Designing a minibinder against a SUKH-4 family immunity protein

A lone tyrosine, offering both an aromatic ring and a hydrogen-bonding hydroxyl, sits among the leucines and tryptophans of this largely helical site. The target is a SUKH-4 family immunity protein from Streptomycetaceae, and the binder has 83 residues.

Target sequence: MIAVQREGQESGSLWAVHPRTGSGRFVNSSLSAYLRSLLLVAEARPAMVGLDPLAAGTAVAGLQEALVAVDPAVFRSESAWWSVLVEQLWHGLL

Starting binder: MLEDIKELKRVVKAFKKNKVYSHELIAHAFEAILAFVGSDELKPIKEKIIEKAYNAKTAKDFEEALDELEKLVNYFEKKLENS

Folding the sequences together gives this model.
């Protein structure tokens, strides 16, 4: 499902490829950025459990800022992998 | 490469500490190992661990999947240190 792009101006970037359609969604500019982003999510998760909607929104915004600091391209579009995942985490934590 | 595997080790430890029971995140962490180590001899082990993560339903199932991921990450770390 995750593949490294090997050629072009985005060489080294990670893409999540849909197994049935072959369509890809941008994940991160590099494997290193992806791993750092996973660590940020893992470390932020405990503080998000049980929050009311306002506090949860603040916590998610903080996570988004941290993800951008690791990889400025992380939210390049609403369909990017991390854009979708953060929305899912937000809804699942509420 | 060694820095990436060490970072993945930190990720797995954080998943365990913080009880990150997400099928997708755990499975992607497994795929990340093989994406940059590329060991065909470990491919059956990787496929078994990914299947275990996707079939996990209880906290115990998720902890077992994370334990197997940690073993795999530790194996590759030692392999890279000895290269």
């Amino acid at each position: 499902m995750i593949a490294v792009q090997r050629e072009g101006q985005e060489s080294g970037s990670l893409w999540a490829v849909h197994p049935r359609t072959g369509s890809g969604r941008f994940v991160n500019s590099s494997l290193s950025a992806y791993l750092r982003s996973l660590l940020l999510v893992a470390e932020a998760r405990p503080a998000m459990v049980g929050l009311d909607p306002l506090a949860a929104g603040t916590a998610v915004a903080g996570l988004q800022e941290a993800l951008v600091a690791v990889d400025p391209a992380v939210f390049r579009s609403e369909s990017a992998w991390w854009s979708v995942l953060v929305e899912q985490l937000w809804h699942g934590l509420l | 490469m060694l820095e990436d595997i060490k970072e993945l080790k930190r990720v797995v430890k954080a998943f365990k500490k913080n009880k990150v029971y997400s099928h997708e995140l755990i499975a992607h962490a497994f795929e990340a190992i093989l994406a940059f180590v590329g060991s065909d001899e470990l491919k059956p082990i990787k496929e078994k661990i990914i299947e275990k993560a996707y079939n996990a339903k209880t906290a115990k199932d998720f902890e077992e999947a994370l334990d197997e991921l940690e073993k795999l990450v530790n194996y590759f770390e030692k392999k890279l240190e000895n290269s």

All structures and effects on binding here come from computer prediction, with nothing measured at the bench. Each mutant is made from, and compared with, the parent, meaning the best design so far. Changes always refer to the binder.

1. Problem: In helix 1, Val11 touches target Leu38 and Leu39, and Phe15 touches target Ala42. What does V11F/F15W do? Solution: The modelled interface deteriorates sharply. No reliable binding arrangement emerges, perhaps because one or both larger side chains cannot fit against the target helix.

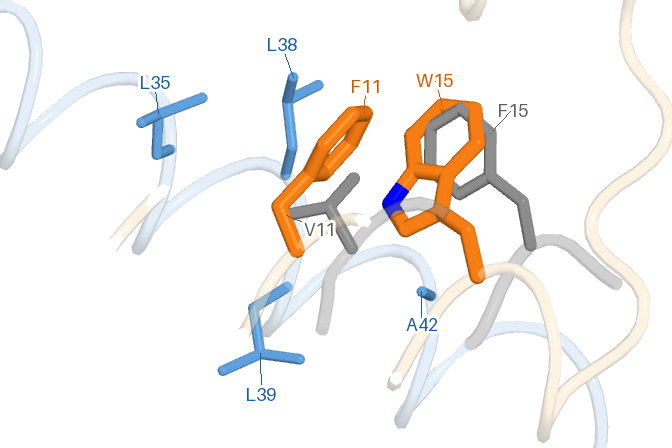
V11F/F15W near target Leu35, Leu38, Leu39 and Ala42, with old side chains gray, new ones orange and target residues blue. Throughout, dashed lines are the polar contacts of just the one model drawn; only those that persist from model to model count as bonds in the text.

2. Problem: Glu7 in helix 1 meets target Leu35, while His28 in helix 2 meets target Ile2 and Trp81. How does E7W/H28R fare? Solution: Predicted binding is about the same, so the parent stays. Trp7 adds target Arg36 and Leu39, and Arg28 trades target Ile2 for a backbone hydrogen bond with target Tyr34. Extra contacts need not bring a gain.

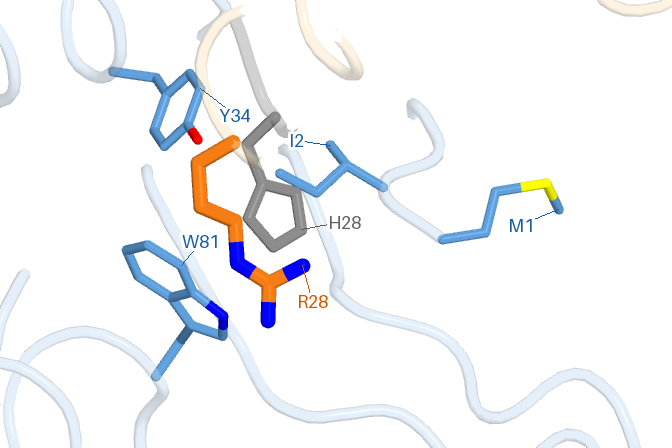
H28R beside target Ile2, Tyr34 and Trp81.

3. Problem: What if H28S alone replaces the histidine lying against target Ile2 and Trp81? Solution: The mutant is predicted to bind better and becomes the parent. Ser28 keeps target Trp81 and makes a backbone hydrogen bond with target Tyr34. Arginine does that too, so serine's advantage may be its small size.

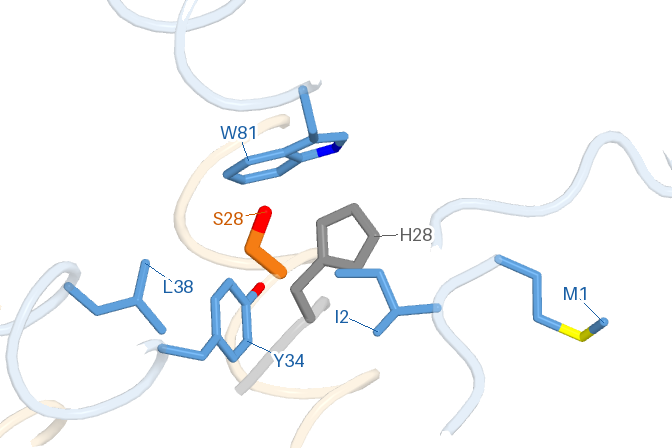
H28S with target Ile2, Tyr34, Leu38 and Trp81.

4. Problem: Ala59, in helix 4, has no stable contact with the target. Does A59K matter? Solution: It is predicted to be harmless, but is not kept. The lysine likewise finds no partner.

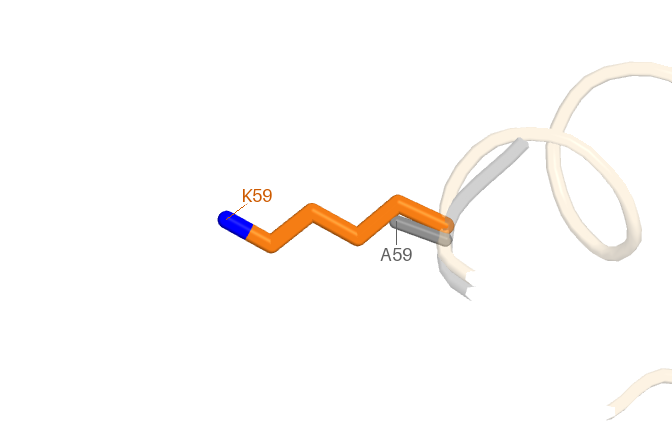
A59K, with no target residue near enough to show.

5. Problem: Loop residue Ser22 grazes target Arg45. What follows from S22H? Solution: The modelled interface holds steady, and the parent stays. His22 only brushes target Leu85, Gln88 and Leu89, probably too lightly to count.

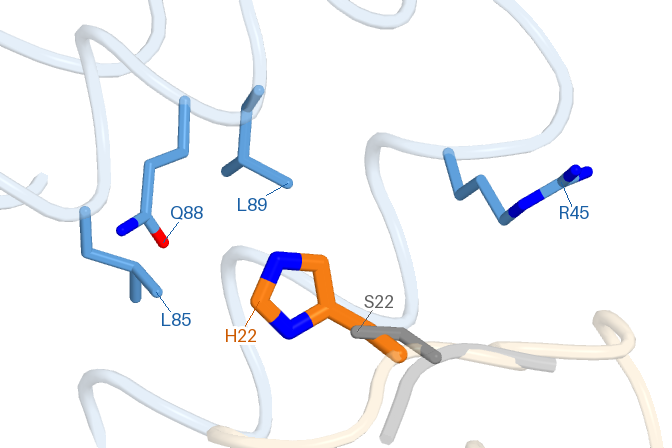
S22H near target Arg45, Leu85, Gln88 and Leu89.

6. Problem: In helix 1, Arg10 skims target Leu39, and Val11 rests on target Leu38 and Leu39. What comes of R10F/V11A? Solution: A large predicted loss. The binder shifts, leaving Ala11 on target Leu35 and Phe10 without a lasting partner. Alanine may be too small to fill valine's place, though the changes are not separated.

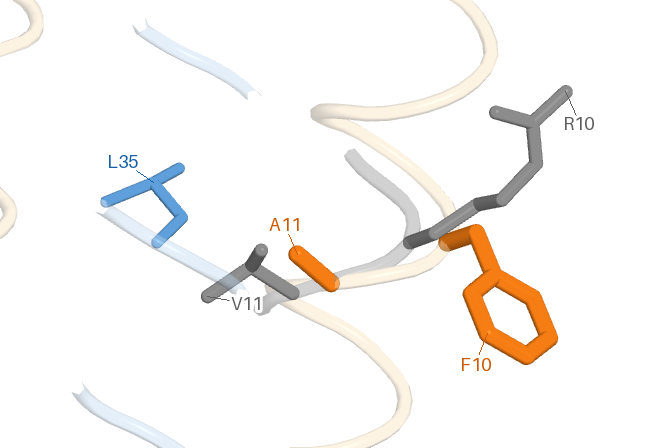
R10F/V11A near target Leu35, with the old binder overlaid on the new pose.

7. Problem: Neither Lys46 in helix 3 nor Lys71 in helix 4 steadily touches the target. What does K46F/K71F do? Solution: It is predicted to strengthen binding, and both changes are carried forward. Neither phenylalanine engages the target, so direct contacts do not explain the gain. Elsewhere, binder Phe15 reaches target Leu38, and binder Asn18 and Lys19 form backbone hydrogen bonds with target Arg45, while Ser28 loses its bond to target Tyr34.

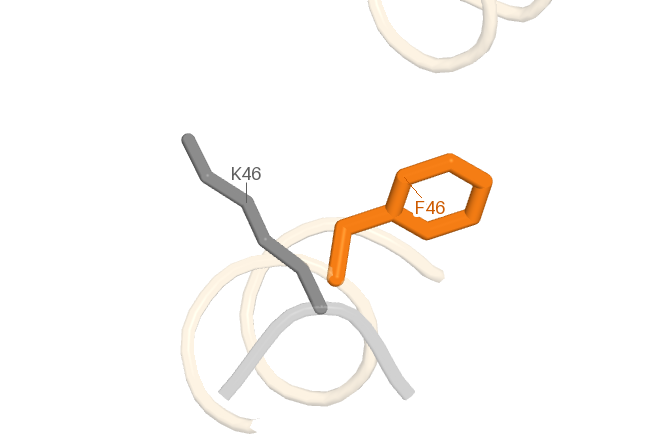
K46F, with no target residue within drawing range.

8. Problem: Asp4 in helix 1 contacts target Leu31 and Leu35, and Ala32 in helix 2 contacts target Tyr34. How does D4H/A32V compare? Solution: It is predicted to bind worse. His4 keeps the same partners and Val32 adds target Leu31, but the backbone bonds to target Arg45 disappear. Either change could be responsible.

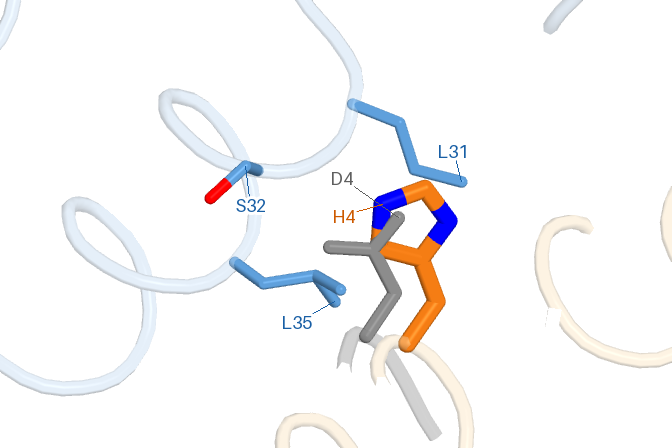
D4H beside target Leu31, Ser32 and Leu35.

9. Problem: What does A32V do alone, enlarging the alanine against target Tyr34? Solution: The modelled interface deteriorates. Val32 again reaches target Leu31, while binder Phe15 leaves target Leu38, and binder Lys19 and Val20 lose contacts with target Arg45. In this parent, the added bulk may nudge the binder out of place.

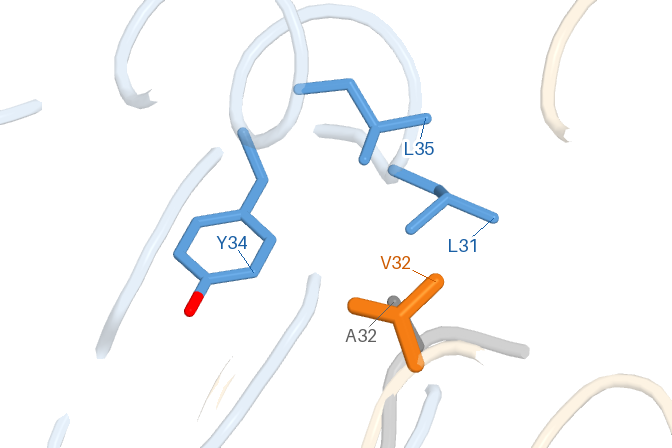
A32V with target Leu31, Tyr34 and Leu35.

10. Problem: In helix 2, Glu24 hydrogen-bonds to target Trp81, while Glu31 lies against target Met1 and Ile2 and bonds to the latter's backbone. What about E24D/E31F? Solution: The pair is predicted to weaken binding. Asp24 merely grazes target Leu85 and Gln88, and Phe31 keeps the packing without the bond. Aspartate is probably too short, and a phenyl ring cannot replace a carboxylate's hydrogen bond.

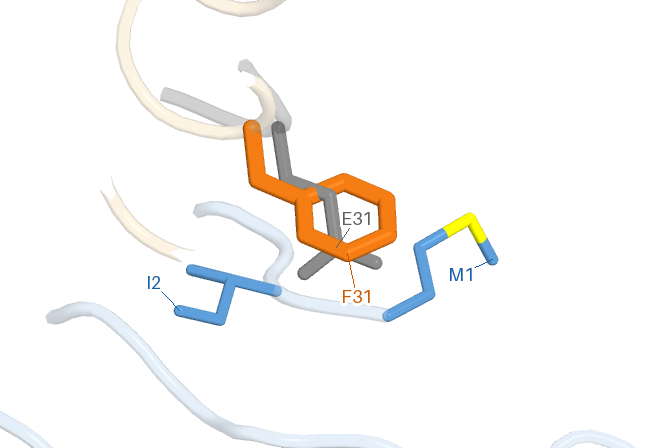
E31F against target Met1 and Ile2.

11. Problem: Ser28 in helix 2 now touches target Ile2. What is the effect of S28V? Solution: It is predicted to be very harmful. Val28 presses on target Tyr34 and Trp81, and the backbone bonds to target Arg45 vanish. Since longer histidine and arginine are accommodated, the trouble may be nonpolar branching close to the backbone.

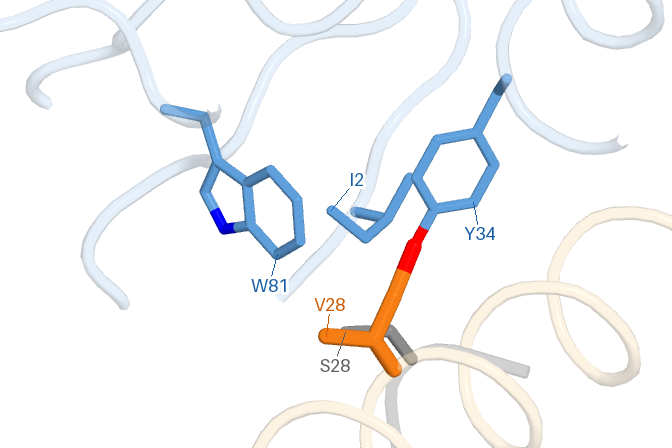
S28V among target Ile2, Tyr34 and Trp81.

12. Problem: In helix 2, His23 has no regular target partner, and Ala32 meets target Tyr34. How does H23A/A32V fare? Solution: Predicted binding is essentially unchanged, and the parent stays. Val32 adds target Leu31, while Ala23 stays unengaged. H23A seems to offset the valine's cost, for reasons the contacts leave unclear.

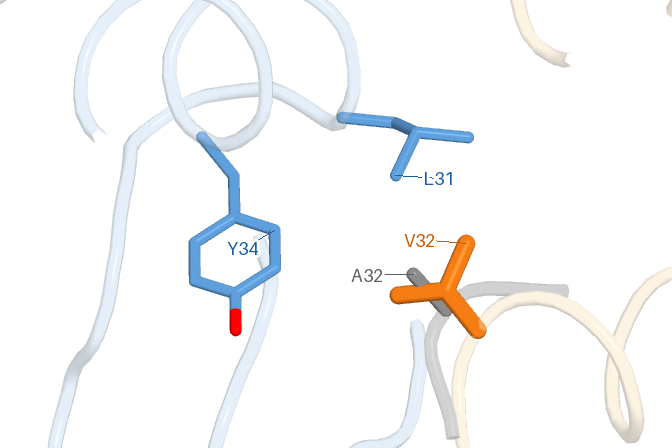
A32V beside target Leu31 and Tyr34.

13. Problem: Asp4 of helix 1 lies against target Leu31 and Leu35. What does D4V bring? Solution: A predicted loss. Val4 retains only target Leu31, and the backbone bonds to target Arg45 are lost. A hydrophobic side chain apparently gains nothing from neighboring leucines unless its shape fits.

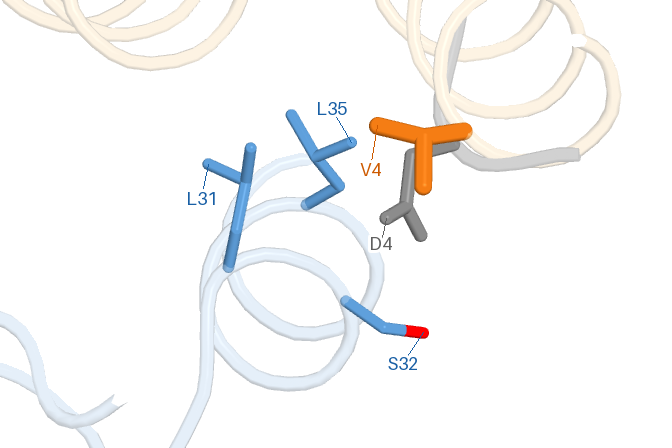
D4V near target Leu31, Ser32 and Leu35.

14. Problem: In helix 2, Glu24 bonds to target Trp81, and Phe36 rests on target Leu31. What happens with E24F/F36W? Solution: The mutant is predicted to bind worse. Phe24 contacts target Trp81 and Leu85 without the hydrogen bond, and Trp36 stays on target Leu31. Lost polarity or added bulk could be the cause.

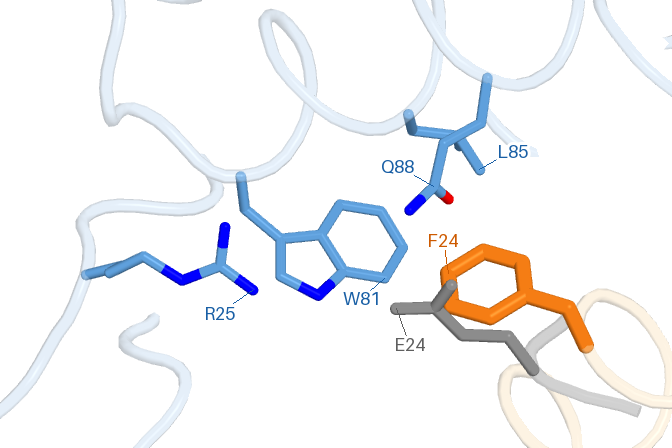
E24F with target Arg25, Trp81, Leu85 and Gln88.

15. Problem: Loop residue Val20 sits against target Ala42 and Arg45. How does V20I compare? Solution: It is predicted to be harmful. Ile20 keeps both partners, but the binder's hydrogen bonds to target Arg45 and Trp81 go, suggesting little room for an extra carbon.

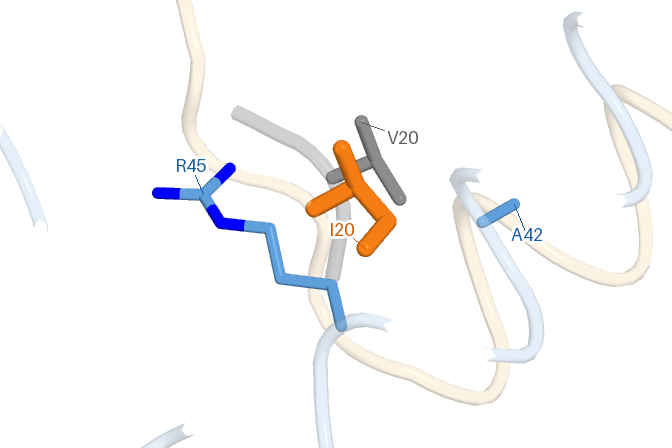
V20I against target Ala42 and Arg45.

16. Problem: Asn18, late in helix 1, hydrogen-bonds with target Ala42 and Arg45 and touches target Pro46, while Glu24 bonds to target Trp81. What does N18P/E24Y do? Solution: The modelled interface deteriorates greatly. Pro18 only skims target Pro46, and Tyr24 has no stable contact. Proline lacks asparagine's hydrogen-bond donors and may distort the helix, though the tyrosine could also contribute.

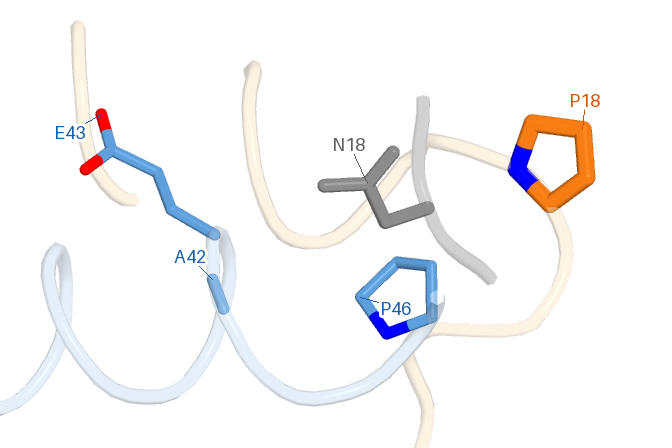
N18P near target Ala42, Glu43 and Pro46.

17. Problem: Val11 nestles among target Leu35, Leu38 and Leu39, and loop residue Lys19 has a backbone bond with target Arg45. What follows from V11I/K19E? Solution: It is predicted to bind far worse. No dependable pose remains to inspect. Isoleucine may overfill the space between the leucines, or the charge reversal may disturb the loop.

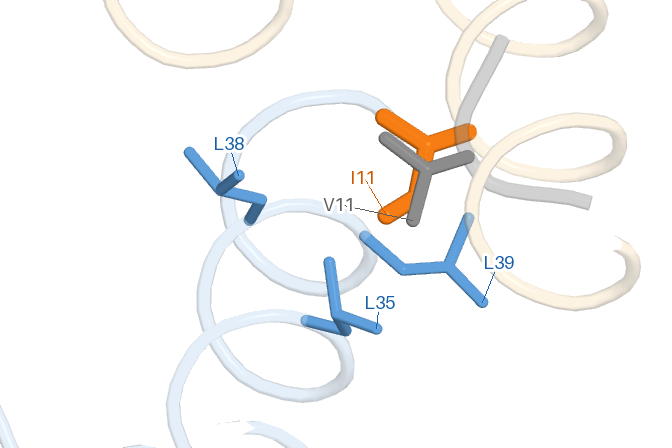
V11I among target Leu35, Leu38 and Leu39.

18. Problem: Leu8 in helix 1 touches target Leu35, and Ala32 in helix 2 touches target Tyr34. How does L8F/A32V fare? Solution: The modelled interface improves, making this the new parent. Phe8 stays on target Leu35, while Val32 meets target Ile2 and Tyr34. Binder Glu24 gains target Leu85, binder Leu25 gains target Trp82, and Ser28 regains its backbone bond with target Tyr34. Because A32V alone is a predicted loss, Phe8 may reseat the helices so that valine fits.

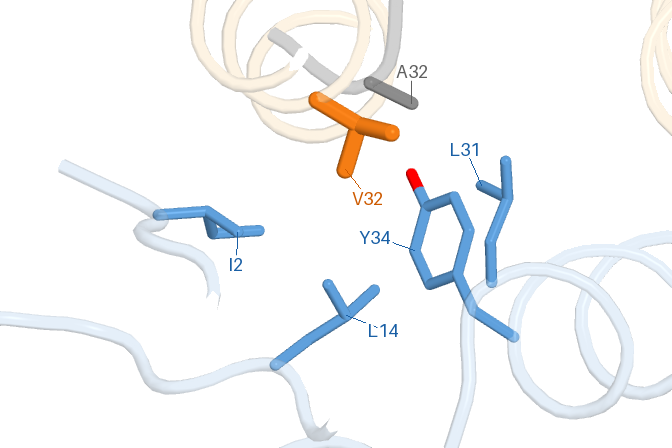
A32V with target Ile2, Leu14, Leu31 and Tyr34.

19. Problem: In helix 2, Ser28 hydrogen-bonds with target Tyr34 and touches target Trp81, while Leu34 brushes target Met1. What comes of S28V/L34Y? Solution: A large predicted loss. Val28 contacts target Ile2, Tyr34 and Trp81 without serine's bonds, and binder Ala29 loses its bond to that tyrosine too. The binder's new tyrosine finds no partner. Given mutant 11, S28V is the likelier cause.

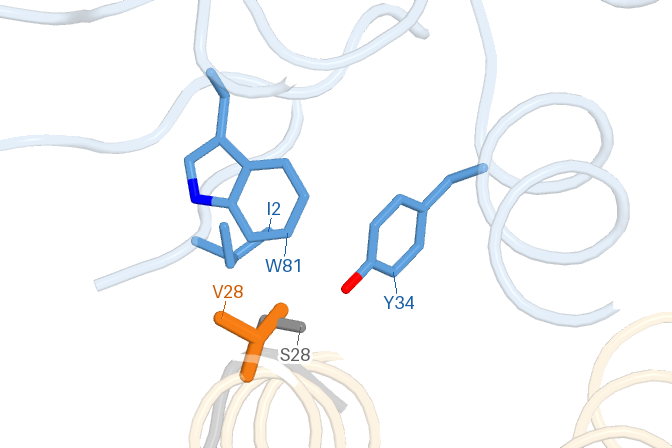
S28V beside target Ile2, Tyr34 and Trp81.

The best design is mutant 18, which carries L8F/H28S/A32V/K46F/K71F and is predicted to bind far better than the start, with a confidently modelled interface.

Final binder: MLEDIKEFKRVVKAFKKNKVYSHELIASAFEVILAFVGSDELKPIFEKIIEKAYNAKTAKDFEEALDELEFLVNYFEKKLENS

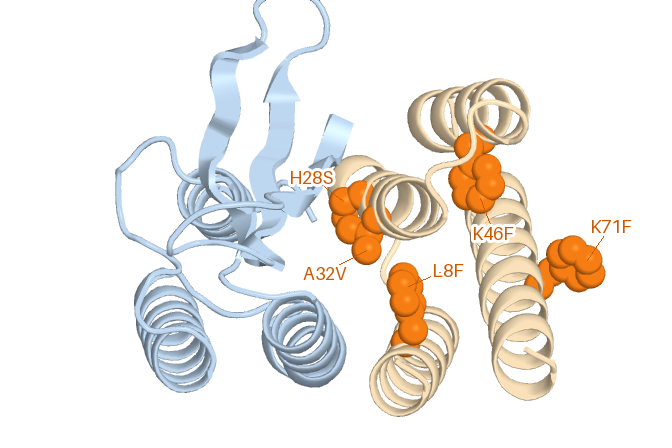
The final complex, with the target pale blue, the binder pale orange and side chains that differ from the start as orange spheres.

The predictions favor a closely fitted hydrophobic face on helix 1, with binder Phe8, Val11 and Phe15 covering target Leu35, Leu38, Leu39 and Ala42. Beyond these, hydrogen-bonding Asn18 and compact Val20 on the binder hold target Ala42 and Arg45.

On helix 2, they favor small, polar Ser28 beside target Tyr34, glutamates at 24 and 31 reaching target Trp81 and Ile2, and hydrophobic Leu25 and Phe36 at either end. Val32 is predicted to be helpful only as a pair with Phe8, and the phenylalanines at binder positions 46 and 71 appear to act indirectly and are tested only together.

The changes to avoid, on these predictions, are valine at binder positions 28 or 4 and isoleucine at 20. Resizing Val11, placing proline at 18 and replacing the two glutamates also accompany predicted losses, though always in mutants with a second change.